Side-chain requirements of a minibinder against RimP

The site on the ribosome maturation factor RimP from Ferrimicrobium posed a mixed chemical problem. A binder had to satisfy the backbone hydrogen-bonding groups of an exposed strand, cover nonpolar side chains on a neighboring helix and loops, and accommodate the charges among them. Every structure and effect described here was computed, and none was measured.

Target sequence: MLSGQAFIELLDPVVAPMDLQVLSATWRARVLDLRLEHFDASSPSLDEIAQASKLVSMALDDIEDLAEDSYTLEVSSPGLERPLVRLAHFRWAIGRTVRFTSSEGVVEGVLVRVVDETEPRIEVEVDGSSRSFSLREVDKATTLFQWGANSSKKDGRRQVGGA

Starting binder sequence: NNKAKMFPRASPDFSDEQYIGFVITILKNKELSEEEIAEERKKEKEDQKEFLKKLGEYLKEKGYSEKEIEEAIEYYKKVFKEATEKLKNQ

Backbone model:
């Protein structure tokens, strides 16, 4: 069976025309689990995921290894509390409230800066004070979901409850 | 080729390792009986219901008012209802 990396290489070109890329691909127990994100690391809408699922499904029909038996395709967004695992994710999250675990415990605050040097760091505003953390000590990082958040975001109006 | 039937499911974004946000499920290379389709629609509804429950608990823990929580739940109910209707008609 194809590896997760092989699926990514096959399917990235398939979803690229929608400004999407494959965040992860996992094959387990006859389930192909794909997670998609926009090029800018934002989360796709349900409609975008549905459209991408059609393209992916058609592309997979040409793979002989998969044509022999039934399997399940699951295509998803990264989630409402978007995981931050790559430097680009943290750059995207500047201005947003994030939560992560550090050596000193759980940190929750506004991500204000990403410093991309030999040892990348983030600066987070916690209770009005700026704190700096090496990305090596940052674990389980996500943005926080906020309902009814104001529309005054960097990208113009922000839709409530985006996926 | 089997026409893909899509099942818009929800995942609680709150530490559910298998599902994050919205999920489209497609059963490939299988002709589905009426009973199998009904079972997938039931799973879809159960996942959506669990998502709404966890959303309400999360917002309550975060200090949102009951009115704000009702608004959020109603918003996602509408999202799921519209997605289900749209995808059934493919």
């Amino acid at each position: 069976m194809l590896s997760g990396q092989a699926f990514i290489e096959l399917l990235d070109p398939v979803v690229a025309p929608m400004d999407l890329q494959v965040l992860s691909a996992t094959w387990r127990a006859r389930v192909l689990d794909l997670r998609l994100e926009h090029f800018d690391a934002s989360s796709p809408s349900l409609d975008e995921i549905a459209q991408a699922s059609k393209l992916v499904s058609m592309a997979l029909d040409d793979i002989e290894d998969l044509a022999e038996d039934s399997y399940t395709l699951e295509v998803s967004s990264p989630g409402l509390e978007r995981p931050l695992v790559r430097l680009a994710h943290f750059r995207w999250a500047i201005g947003r409230t994030v939560r992560f675990t550090s050596s000193e415990g759980v940190v929750e605050g506004v991500l204000v800066r990403v410093v991309d040097e030999t040892e990348p760091r983030i600066e987070v505003e916690v209770d009005g004070s700026s704190r700096s953390f090496s990305l090596r000590e940052v674990d389980k990082a996500t943005t926080l979901f906020q309902w009814g958040a104001n529309s005054s975001k960097k990208d113009g109006r922000r839709q409530v409850g985006g996926a | 080729n089997n026409k893909a039937k899509m099942f818009p499911r929800a995942s609680p974004d709150f530490s559910d390792e298998q599902y994050i946000g919205f999920v489209i499920t497609i059963l490939k290379n299988k002709e589905l009986s009426e009973e199998e389709i009904a079972e997938e629609r039931k799973k879809e509804k159960e996942d959506q219901k669990e998502f709404l429950k966890k959303l309400g608990e999360y917002l309550k823990e975060k200090g949102y008012s009951e009115k704000e929580i009702e608004e959020a739940i109603e918003y996602y109910k509408k999202v799921f209802k519209e997605a289900t209707e749209k995808l059934k008609n493919q």

The 90-residue binder paired its second strand with target Y71 to S77, while its two helices reached target L46, L80, F145 and W147. All mutations were in the binder, and each design was compared with the parent sequence, the best found up to that point.

1. N1L+Y75I underperformed in silico by a wide margin. Binder N1 had no persistent contact, whereas Y75, in the second helix, lay against target W147. Loss of this aromatic pairing was a plausible cause, but the variant could not be placed reliably on the target, so its contacts were unknown.

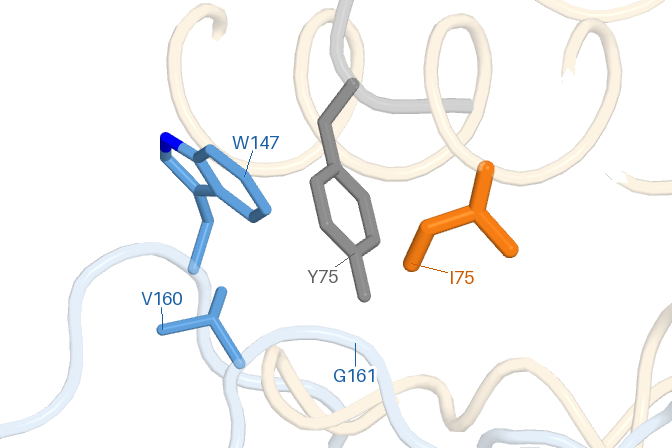
Y75I near target W147, V160 and G161, with the variant laid onto the earlier pose, the old side chain gray, the new one orange and target residues blue. The close-ups each come from a single predicted structure, whose polar contacts are dashed; the text counts only contacts that most of the models share.

2. F22W+F51K ranked worse. On the pairing strand, binder F22 had touched target L46 and A163; tryptophan kept L46 but lost A163. In the first helix, lysine gave up the packing of binder F51 on target L80, a nonpolar partner ill suited to a charge. The binder shifted, and contacts with target F145 and W147 were also lost.

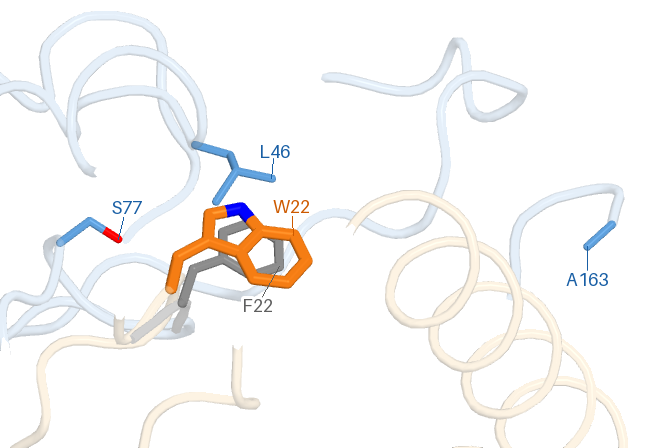
F22W with target L46, S77 and A163.

3. I24V+K28L left the ranking essentially unchanged. Binder I24 had touched target L46, I49, A50 and S53, of which the shorter valine reached only I49. Leucine at 28 lost the salt bridge to target D61 and the hydrogen bonds to S57. Both positions kept their backbone bonds to the target strand, which may explain the tolerance.

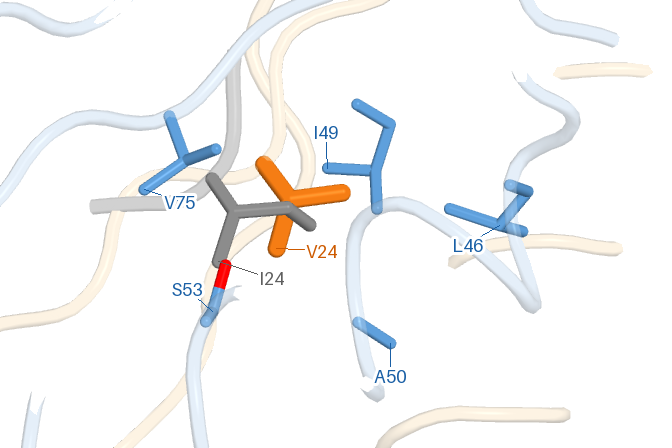
I24V with target L46, I49, A50, S53 and V75.

4. T25V+Y76F ranked higher and became the parent sequence. Each mutation removed a hydroxyl. Valine, well suited to a strand, packed on target E74 as threonine had. In the second helix, F76 lost the tyrosine's hydrogen bond to the target G161 backbone, kept L80 and gained F145. A plain ring may have suited these nonpolar neighbors, although the two effects were not separated.

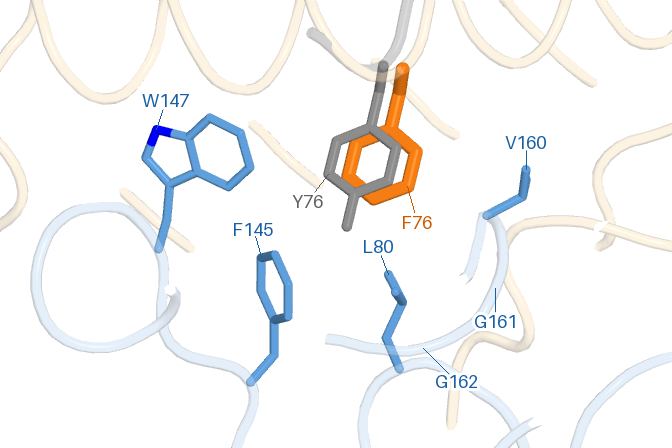
Y76F with target L80, F145, W147 and V160 to G162.

5. With M6Y+P8V, predicted binding was stronger, and both mutations in the first strand were carried forward. Tyrosine kept the methionine's packing on target K54, while valine grazed target L46, where proline had made no lasting contact. Replacing proline restored a backbone NH and may have regularized the strand. Contacts elsewhere were both gained and lost, leaving the cause uncertain.

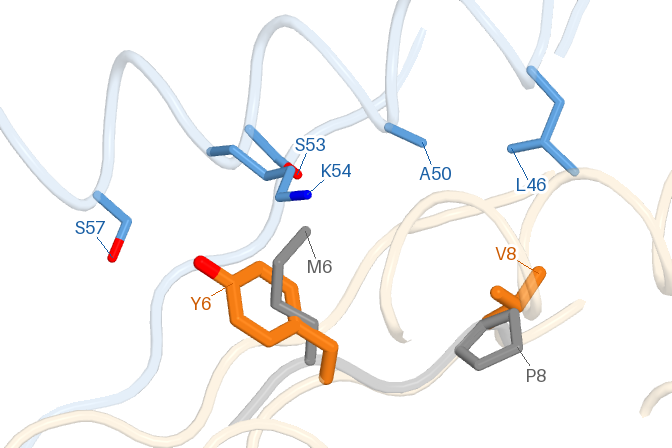
M6Y+P8V with target L46, A50, S53, K54 and S57.

6. V23F+I26V outperformed the parent sequence in silico and replaced it. On the pairing strand, F23 kept the valine's contact with target S76 but not E74, and V26 preserved the packing and backbone bond to target L73. Binder Y6 now packed on target S53 and hydrogen-bonded to S57, perhaps because the smaller residue at 26 left it room.

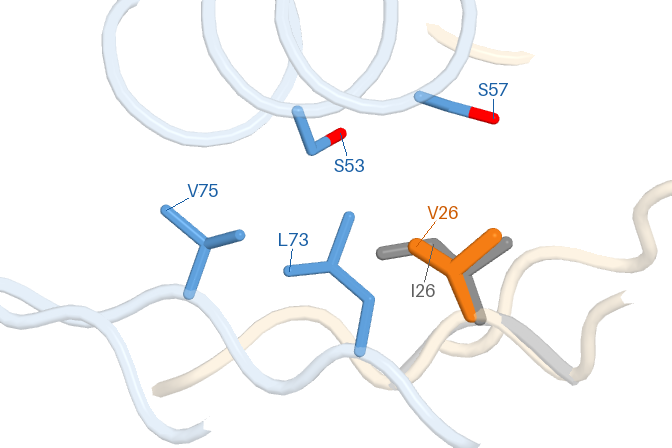
I26V with target S53, S57, L73 and V75.

7. N2R+E17D ranked about level with the parent sequence and was not retained. Neither original loop residue had a stable contact. Binder R2 packed on target D61 and bonded to it through its own backbone, while D17 stayed unengaged. The added contact, from a probably mobile terminus, brought no evident benefit.

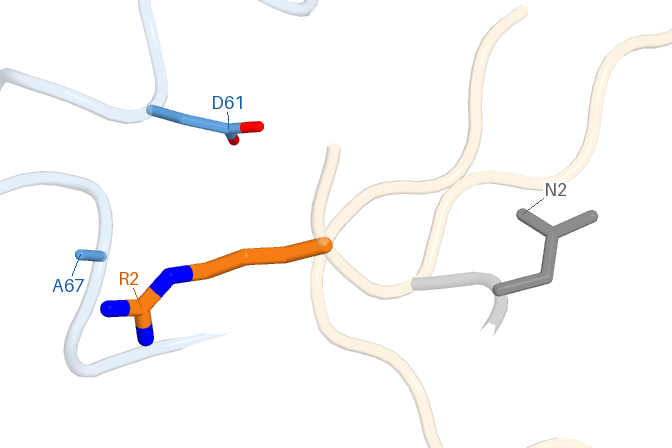
N2R with target D61 and A67, the old binder laid onto the new pose.

8. For N2R+L27T, predicted binding was much weaker. Binder R2, like the asparagine before it, held no contact here. On the pairing strand, L27 had covered target T72, whereas the smaller, polar threonine only brushed Y71. Binder Y19 also lost loop contacts with target S77 and G79. Since N2R had been tolerated in design 7, L27T was the likelier cause.

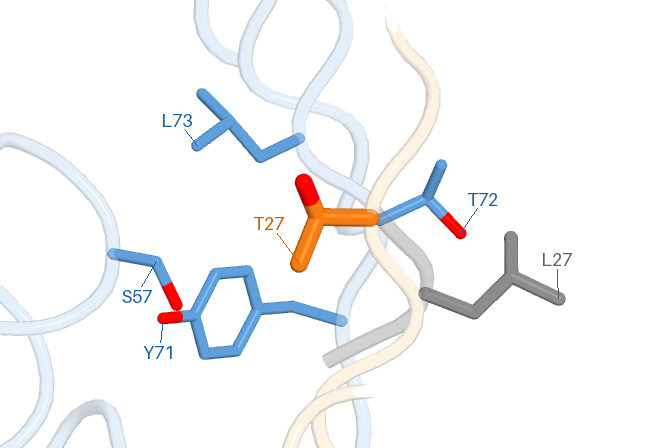
L27T with target S57, Y71, T72 and L73.

9. F22N+K28N ranked far lower. Binder N22 exchanged packing on target L46, L80 and A163 for hydrogen bonds to R35 and the S77 backbone. Binder N28 bonded to target T72 but lost S57, D61 and the backbone pairing with Y71. The binder shifted, with V25 taking up a backbone bond to target V75, which suggested that the strand had slipped out of register.

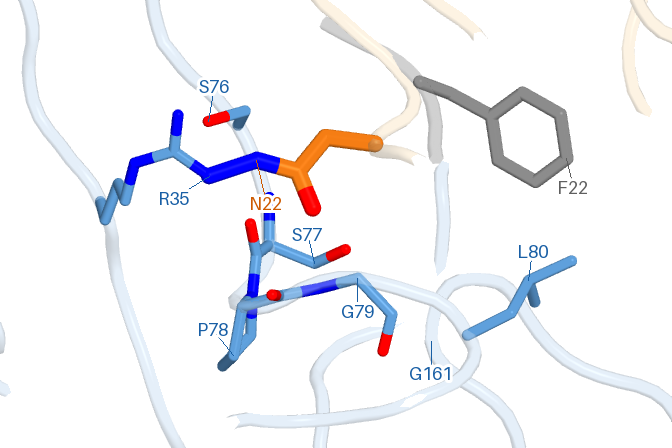
F22N with target R35, S76 to L80 and G161.

10. G21A+K30R was computed to be unfavorable. The mutations flanked the pairing strand. Binder A21 packed on target L80, which glycine had only grazed, and R30 touched target S70 as lysine had. However, binder Y19 lost its contacts with target S77, P78 and G79, possibly because its loop needed the flexibility of glycine.

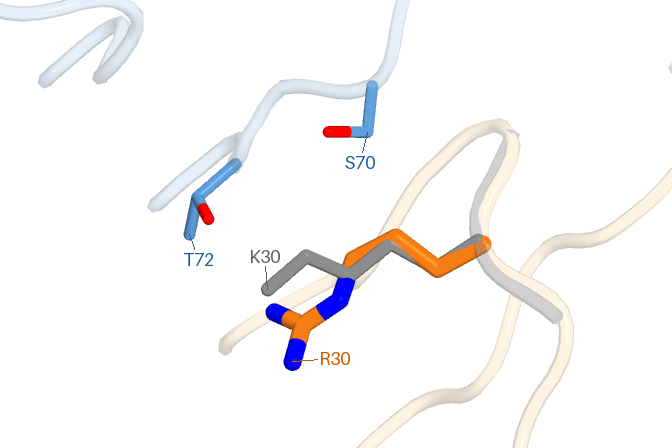
K30R with target S70 and T72.

11. E71D+F80Y made no appreciable difference in silico, and the parent sequence stood. In the second helix, D71 packed on target W147, which glutamate had scarcely reached, while tyrosine lost the contact of binder F80 with target L46. These changes were either minor or offset each other.

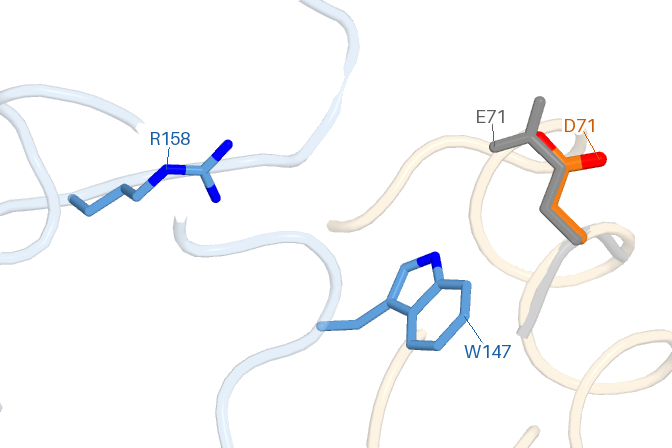
E71D with target W147 and R158.

12. F22M+F76Q underperformed in silico. Binder M22 retained target L46 and A163 but lost L80. The polar Q76 gave up the phenylalanine's packing on target F145 and only skimmed V160. Both mutations removed a rigid ring from nonpolar surroundings, so either could have been responsible.

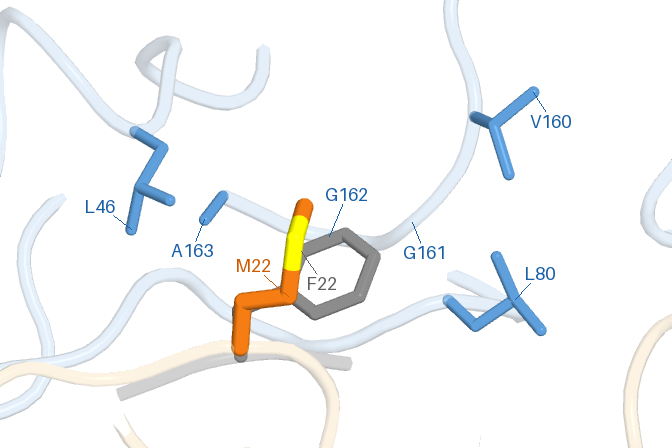
F22M with target L46, L80 and V160 to A163.

13. E17K+L87K ranked lower. In its loop, binder K17 formed a salt bridge with target E81, where glutamate had been unengaged. Near the end of the second helix, K87 lost the leucine's packing on target A50 and K54, perhaps repelled by the latter. The new ion pair apparently did not compensate.

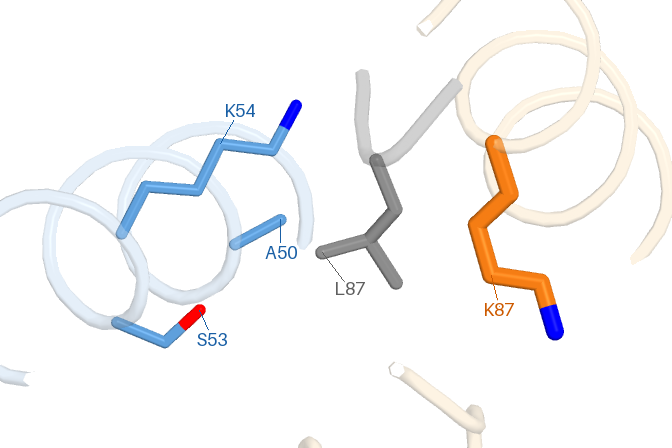
L87K with target A50, S53 and K54.

14. Y6W+F23A was computed to be strongly unfavorable. Binder Y6 had packed on target S53 and K54 and hydrogen-bonded to S57; the bulkier tryptophan, lacking the hydroxyl, only grazed the serines. Binder A23 still touched target S76, but with far less side chain than phenylalanine. Poor fit at 6 and lost bulk at 23 may both have contributed.

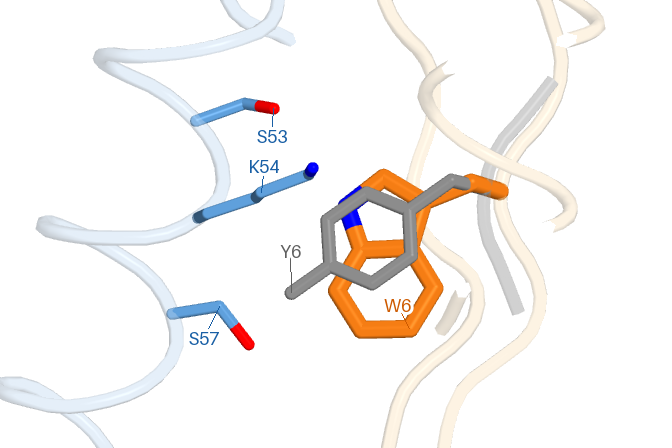
Y6W with target S53, K54 and S57.

15. Predicted binding was far weaker for F22K+F80I. Binder K22 left the patch formed by target L46, L80 and A163, making only marginal contact with S76 and S77, and I80 lost the phenylalanine's contact with target L46. That contact had also been lost without penalty in design 11, pointing tentatively to the charge at 22.

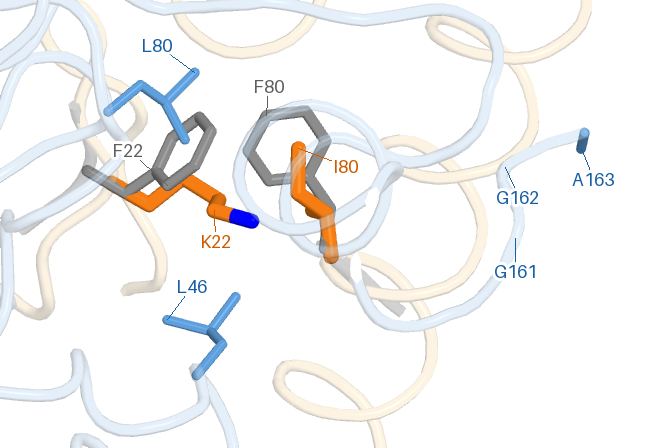
F22K+F80I with target L46, L80 and G161 to A163.

16. L59P+Y75H ranked much worse. Binder L59 had packed on target W147, and Y75 on W147 and V160; neither replacement kept a contact. Hydrogen bonds from binder Y64 and E68 to W147 also disappeared. Proline probably distorted the first helix, while the smaller, more polar histidine may have covered the indole poorly.

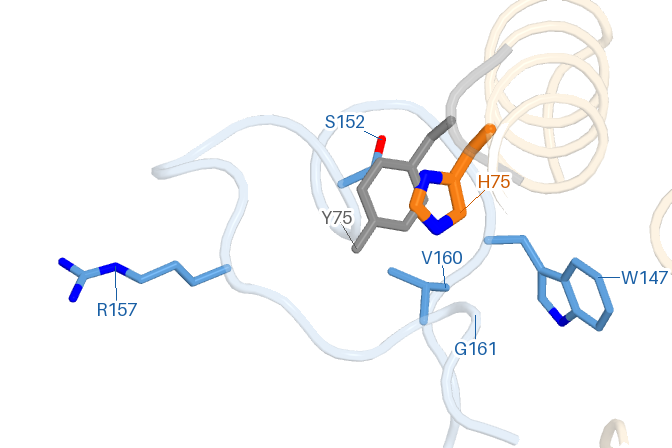
Y75H with target W147, S152, R157, V160 and G161.

Design 6, carrying M6Y+P8V+V23F+T25V+I26V+Y76F, was the best overall. It ranked far higher than the starting binder, and its interface was predicted with confidence.

Final binder sequence: NNKAKYFVRASPDFSDEQYIGFFIVVLKNKELSEEEIAEERKKEKEDQKEFLKKLGEYLKEKGYSEKEIEEAIEYFKKVFKEATEKLKNQ

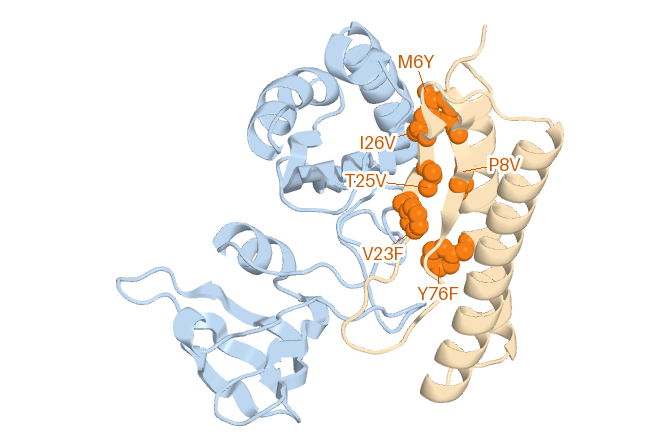
The final complex, with the target pale blue, the binder pale orange and side chains that differ from the start as orange spheres.

The predictions favored a binder strand paired in register with target Y71, L73 and V75 through positions 28, 26 and 24. Along it, they favored phenylalanine at 22 against target L46, L80 and A163, phenylalanine at 23, valines at 25 and 26, and leucine at 27 over target T72. Around the strand, the preferred binder residues were Y6 beside target S53 and S57, F51 on L80, F76 on F145, L59 and Y75 on W147, and L87 on A50 and K54. Because mutations came in pairs, these individual preferences remained inferences.

The predictions disfavored designs with polar or charged residues at binder positions 22, 27, 51, 76 and 87, proline in the first helix, or replacements for G21 and Y75. Even other nonpolar residues at 22 appeared only in lower-ranked designs. Peripheral charge pairs offered no evident gain, whereas continuous strand pairing flanked by well-fitted nonpolar and aromatic side chains marked the designs with the strongest predicted binding.